Single-residue edits to a nanobody against Lichtheimiaceae profilin

The starting design is a 112-residue nanobody that sits against a largely helical patch of Lichtheimiaceae profilin, an actin-binding protein. All structures and binding effects described here are computed, not measured.

Target sequence: MSWQQYVDENLIGTGNVSQAGIFGLKDGSPWATSPSFEVKSSDIKKIIAGFHDQGISLHMSGIHVAGVMYSVIKADNLSIYGKKGTSGVCIAKTEQCLVIGVYKEGIEIGNCAKTVEQMADFLRQKNY

Starting design: EVQLVESGGGLVQAGGSLRLSCVASGISISDSVLAWYRQPPGNERDWVATIARGRTAYADSVKGRFTVSRDNAKNTLYLQMNSLEPEDTATYYCWDHDSVIWGQGTLVTVSS

Folding the sequences together gives this model.
């Protein structure tokens, strides 16, 4: 199964995630993204730094994803979640990549987070 | 153009102290989120400390021994390293959050 199939079927296709992507940790490059979900590599690098520094950088700057700024609501070494009104972002880190899911009005954060975390667990089991 | 230049590294005996400097240009460090990272020989780059206005955070391995600070007048970030251990041997880099720019690094060698 290709990286694009994981995004299209296991993230977007669940109905629990409005926009999604998988990004490499080494250089922040996209491995696959849903249509029109364009995340700058500089923003990915800042998110990676936020996994290291206990979230204090992201609490100050916000989480910037695809032109939207989210306020941090959770940050640890494996997961960073952000919120903007009824929308938000769930980010999970594996050894090689980030799984990013955006939810919008009508989708519960818990369902988005579960979908993103399950994909990350699957990838970890595959040594990604 | 943002530039970060580290200095102050060298050879020191275990138990000793060093202060590293990172001189910034192209940004004002007073409002910046800045960090120190280190890369031990043959290993990945590890986070050491971050300073964001009045808040600081430290890796568990250096907490209580290292202090990050800044001098706004000199546009310089500091890392005071006390009670150095051989495990602290690494190239130390400063990093600017907003620009995603690294310095070139300064080598610290702690001998037993």
């Amino acid at each position: 199964m290709s990286w694009q199939q994981y995004v299209d079927e296991n993230l977007i296709g669940t109905g629990n995630v409005s926009q999604a992507g998988i990004f490499g940790l080494k250089d922040g490059s996209p491995w696959a993204t849903s249509p029109s979900f364009e995340v700058k590599s500089s923003d990915i690098k800042k998110i990676i730094a936020g996994f290291h520094d206990q979230g204090i950088s992201l609490h100050m700057s916000g989480i910037h994803v695809a032109g939207v700024m989210y306020s941090v609501i959770k940050a640890d070494n494996l997961s960073i979640y952000g919120k903007k009104g009824t929308s938000g972002v769930c980010i999970a880190k594996t050894e090689q990549c980030l799984v990013i899911g955006v939810y919008k009005e009508g989708i519960e954060i818990g369902n988005c987070a579960k979908t993103v975390e399950q994909m990350a667990d699957f990838l970890r089991q595959k040594n990604y | 153009e943002v530039q970060l230049v580290e200095s102050g590294g060298g050879l020191v005996q275990a138990g000793g102290s060093l202060r590293l400097s990172c001189v910034a240009s192209g940004i004002s460090i007073s409002d910046s989120v800045l960090a120190w990272y280190r890369q031990p020989p043959g290993n990945e780059r590890d986070w050491v400390a971050t300073i964001a206005r009045g808040r600081t955070a430290y890796a568990d391995s250096v907490k209580g021994r290292f202090t990050v600070s800044r001098d706004n007048a000199k546009n310089t970030l500091y890392l005071q390293m006390n009670s150095l251990e051989p495990e602290d041997t690494a190239t130390y880099y400063c990093w600017d959050h907003d620009s995603v720019i690294w310095g070139q690094g300064t080598l610290v060698t702690v001998s037993s």

Numbering runs sequentially along each chain and follows no antibody scheme. The binder's CDR3 meets target Ser42, Lys45, Lys46, Ala49 and Ser57, while CDR1 and CDR2 together cover target Ile56, Ser57 and Met60. From the framework, Tyr37 hydrogen-bonds to target His52, and Trp47 rests against target His52, Asp53 and Gln54. Each edit is made on the best design so far, called the parent, and compared with it.

(1) For A52R, in CDR2, the predicted outcome is a loss of affinity. Alanine only grazes target Met60, whereas arginine lies against it and hydrogen-bonds to its backbone. The binder gains other contacts with target Ile56 and Met60, but its Tyr37 and Trp47 both lose target His52, which may outweigh those gains. The parent is kept.

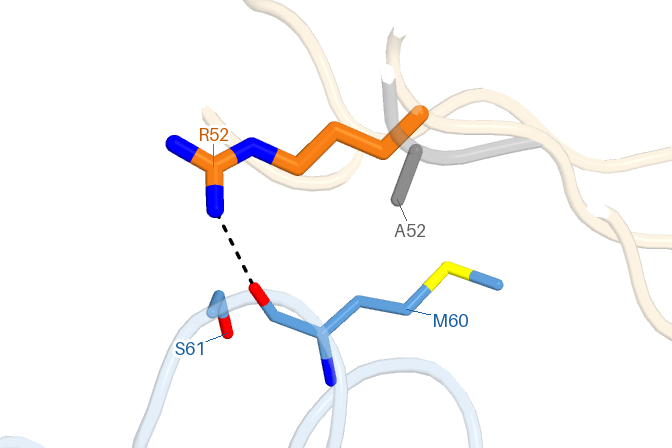
A52R near target Met60 and Ser61, with the old binder laid onto the new pose, the old side chain gray, the new one orange and target residues blue. The close-ups each come from a single predicted structure, whose polar contacts are dashed; the discussion ignores those that don't recur across predictions.

(2) The design with A52V is a weaker predicted binder than the parent. Valine reaches target Ile56 and Met60 more fully than alanine does, so the contacts alone do not explain the loss. A branched side chain may fit awkwardly here, and Ala52 stays.

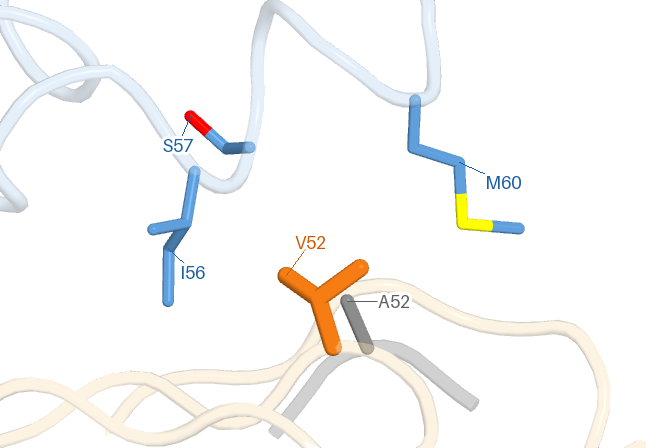
A52V beside target Ile56, Ser57 and Met60.

(3) Introducing H97W into CDR3 leaves the modelled grip on the target about the same. Tryptophan keeps histidine's contacts with target Lys46 and Ser57, adds a hydrogen bond to the latter and reaches target Ser61. Binder Ala52 also meets target Ile56. These additions bring no evident benefit, and the edit is dropped.

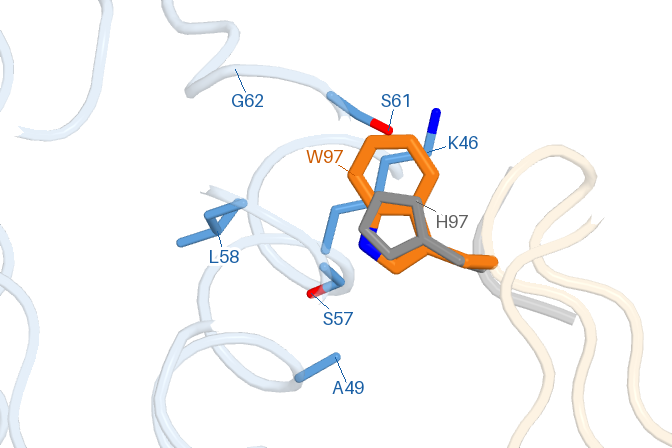
H97W among target Lys46, Ala49, Ser57, Leu58, Ser61 and Gly62.

(4) For R55Y, in CDR2, the prediction is lower affinity. Tyrosine leans on target Ile56 as arginine does, but nearby binder Arg53 loses contact with target Met60. The bulky ring may disturb the loop, and Arg55 is retained.

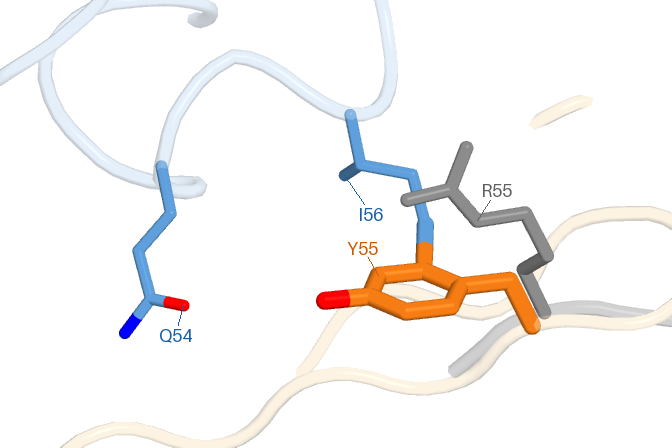
R55Y beside target Gln54 and Ile56.

(5) The design with A57D, in CDR2, is expected to bind more weakly than the parent. Alanine sits against target Ile56, while aspartate only skims target Asp53, Gln54 and Ile56. A carboxylate probably suits neither the hydrophobic isoleucine nor the like-charged aspartate. The edit is set aside.

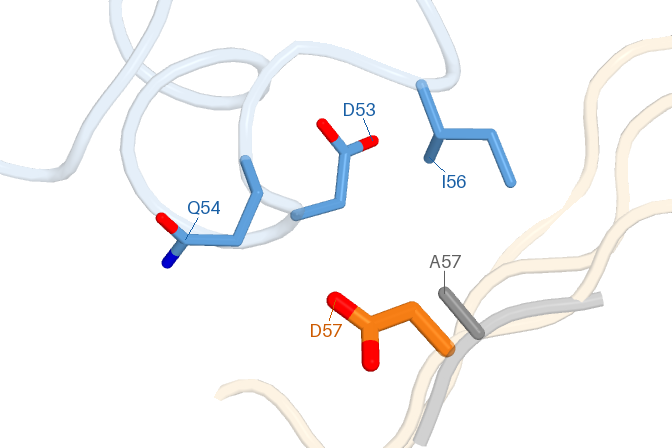
A57D near target Asp53, Gln54 and Ile56.

(6) Introducing H97F improves the predicted grip. Phenylalanine keeps target Lys46 and Ser57 and adds target Ala49, Leu58 and Ser61, suggesting that a nonpolar ring fills this site better than histidine. Elsewhere, binder Ala52 meets target Ile56, binder Ala57 meets target Asp53, and binder Asp98 hydrogen-bonds to target Ser61. This design becomes the parent.

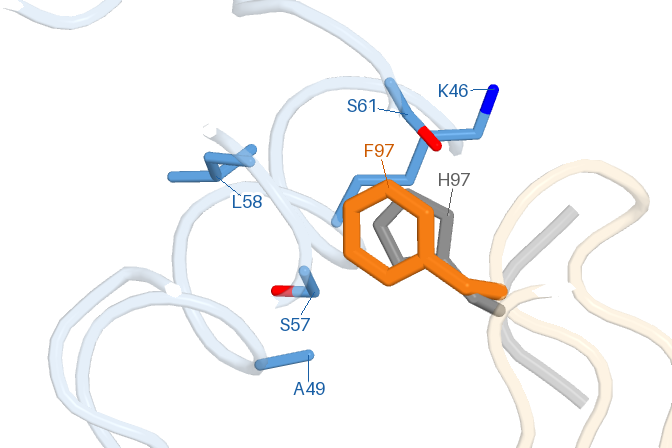
H97F among target Lys46, Ala49, Ser57, Leu58 and Ser61.

(7) For G54D, in CDR2, the computed outcome is a gain of affinity. Neither glycine nor aspartate makes a lasting contact with profilin, so direct contacts offer no explanation. An effect on loop shape or overall charge is possible. The edit is carried forward with H97F.

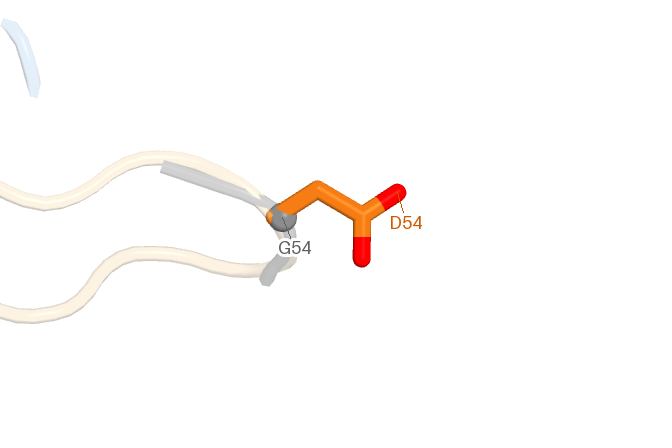
G54D, with no target residue close enough to be drawn.

(8) The design with A52G is a far weaker predicted binder than the parent. Alanine now rests on target Ile56, but glycine gives up that contact and merely brushes target Met60. Binder Tyr37 also loses its packing against target His52. Removing the methyl group may both leave a gap and loosen CDR2. Ala52 stays.

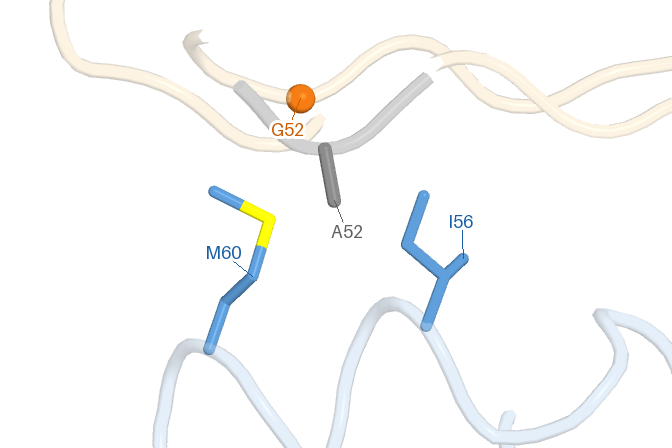
A52G beside target Ile56 and Met60.

(9) Introducing F97Y loosens the modelled grip. Tyrosine retains target Lys46, Ala49, Ser57 and Ser61 but loses target Leu58, and the hydrogen bond from binder Asp98 to target Ser61 disappears. The added hydroxyl may keep the ring from settling against the leucine. Phe97 is kept.

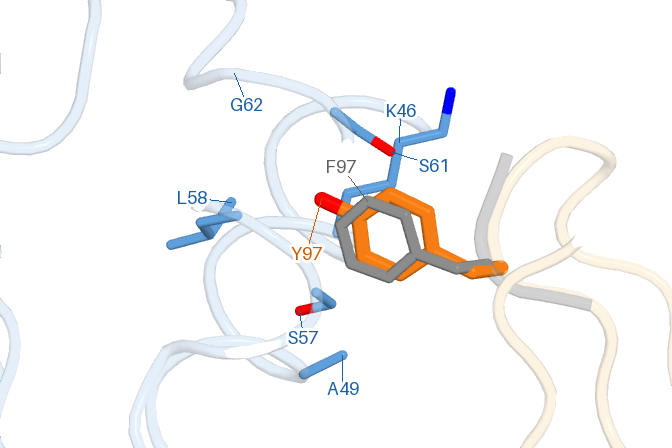
F97Y among target Lys46, Ala49, Ser57, Leu58, Ser61 and Gly62.

(10) For A52V, now on the parent carrying H97F and G54D, the predicted outcome is a loss of affinity. Valine keeps alanine's contact with target Ile56 and adds target Met60, again to no advantage. With glycine and arginine also disfavored, the position appears suited to a single methyl group. The parent is unchanged.

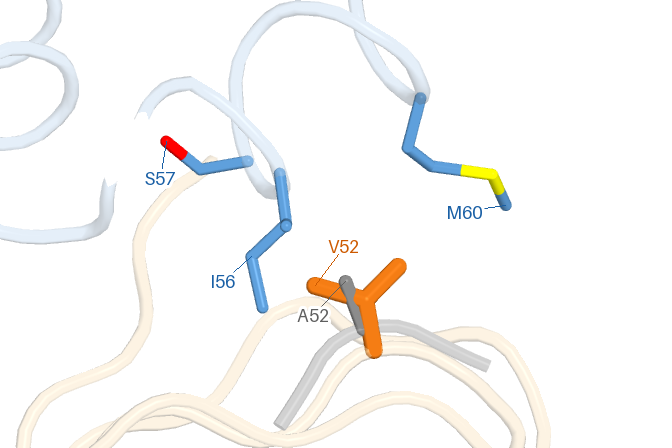
A52V with target Ile56, Ser57 and Met60.

(11) The design with V33I, in CDR1, is a stronger predicted binder than the parent. Both side chains lie against target Ser57 and Met60, and isoleucine's extra carbon may fill that space more snugly. The gain comes although binder Asp98 loses its hydrogen bond to target Ser61. This design becomes the parent.

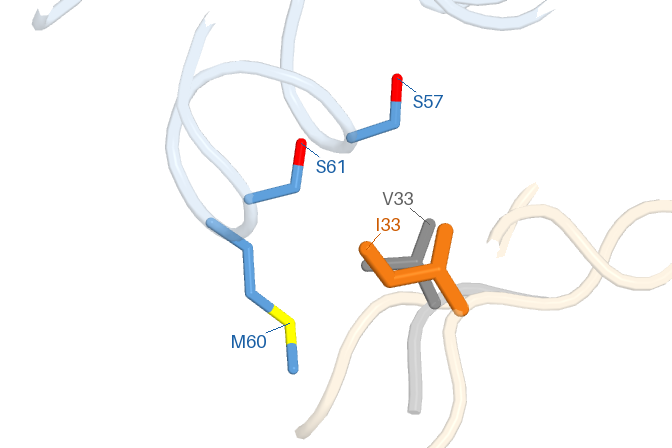
V33I beside target Ser57, Met60 and Ser61.

(12) Introducing R55S leaves the computed grip essentially unchanged. Serine still touches target Ile56, which suggests that arginine's length and positive charge contribute little here. The parent keeps Arg55.

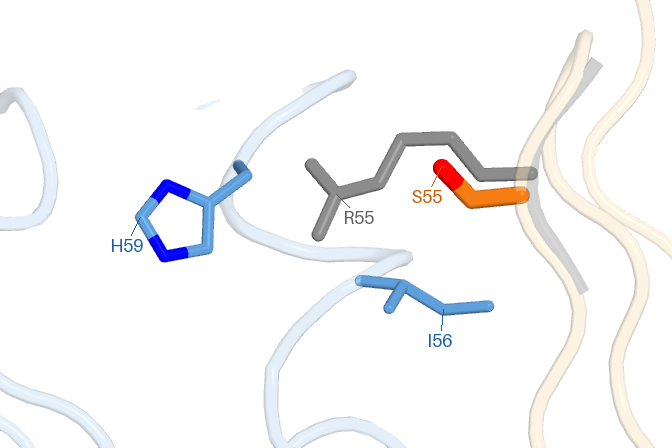
R55S near target Ile56 and His59.

(13) For T50H, in CDR2, the prediction is a large loss of affinity. The parent's threonine fits against target Asp53 and Ile56. With histidine, the binder cannot be placed reliably on profilin, so its new contacts are unknown. The ring may be too large for the space, and the edit is dropped.

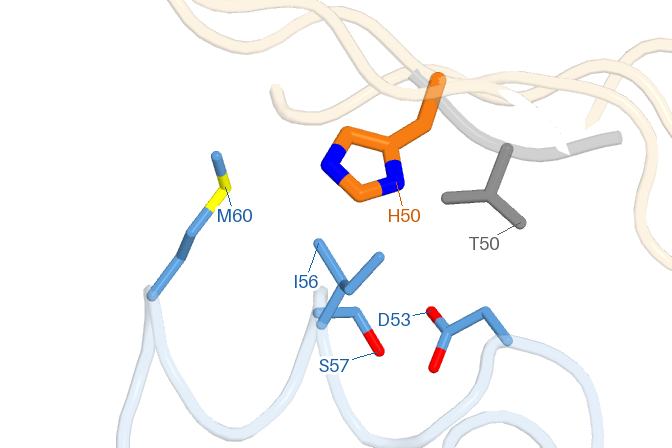
T50H with target Asp53, Ile56, Ser57 and Met60.

(14) The design with R55L is comparable to the parent in predicted binding. Leucine takes over arginine's contact with target Ile56, but making this pairing fully hydrophobic appears to add nothing. The edit is not carried forward.

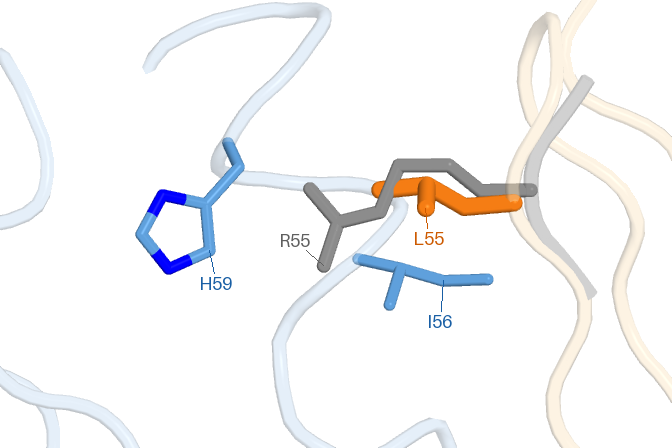
R55L near target Ile56 and His59.

(15) Introducing F97L greatly loosens the predicted grip. Leucine holds only target Lys46, giving up phenylalanine's contacts with target Ala49, Ser57, Leu58 and Ser61. Hydrophobicity alone seems insufficient, and spanning this site probably takes a broad, flat ring. Phe97 stays.

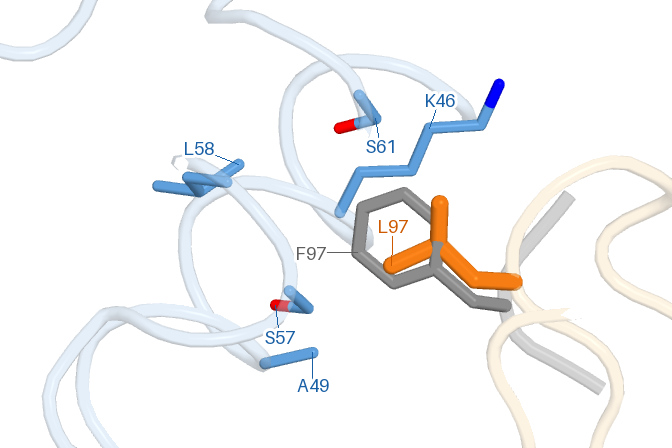
F97L among target Lys46, Ala49, Ser57, Leu58 and Ser61.

(16) For R55K, the computed outcome is little change in affinity. Lysine preserves the charge but makes only a glancing contact with target Ile56, so arginine's closer contact seems to matter little. The parent is kept.

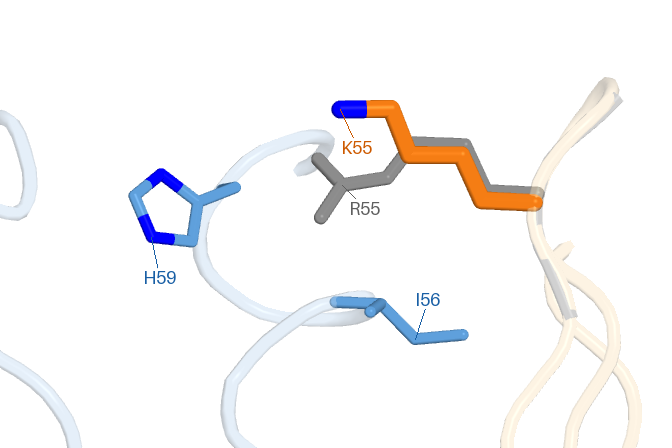
R55K near target Ile56 and His59.

The best design is design 11, which combines V33I, G54D and H97F. It is predicted to bind far better than the starting design, and its interface is modelled with confidence.

Final design: EVQLVESGGGLVQAGGSLRLSCVASGISISDSILAWYRQPPGNERDWVATIARDRTAYADSVKGRFTVSRDNAKNTLYLQMNSLEPEDTATYYCWDFDSVIWGQGTLVTVSS

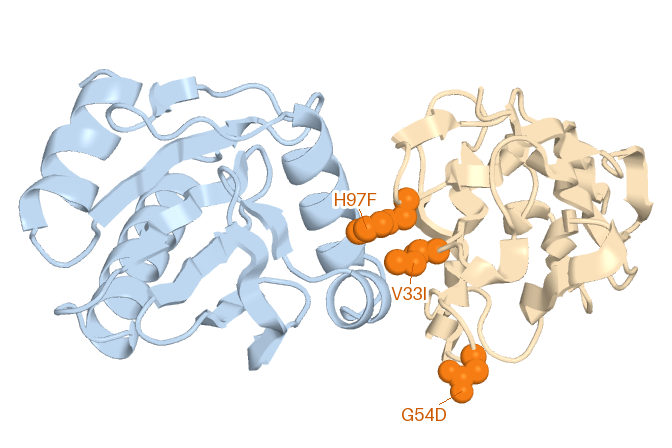
The whole final complex, with the target pale blue, the binder pale orange and the side chains that differ from the start as orange spheres.

Against this target, the predictions favor close-fitting, mostly nonpolar side chains. Binder position 97 does best with phenylalanine, which spans target Lys46, Ala49, Ser57, Leu58 and Ser61. Tryptophan only matches histidine, tyrosine falls short of phenylalanine, and leucine falls far short. Binder position 33 favors isoleucine over valine against target Ser57 and Met60.

Around target Ile56, the predictions favor keeping the binder's small Thr50, Ala52 and Ala57. They argue against histidine at position 50, growing or shrinking position 52, and aspartate at position 57. Binder position 55 accepts arginine, lysine, serine or leucine but disfavors tyrosine, while position 54 prefers aspartate to glycine without a steady contact.

The rest of the interface comes from the binder's Tyr37, Trp47, Arg53, Trp95, Asp98 and Val100, none of which is tested by an edit. Both designs that lose Tyr37's packing against target His52 are predicted to bind more weakly, so that contact seems worth preserving. Extra contacts or hydrogen bonds do not by themselves raise predicted affinity, and the size and shape of each side chain appear to count for more.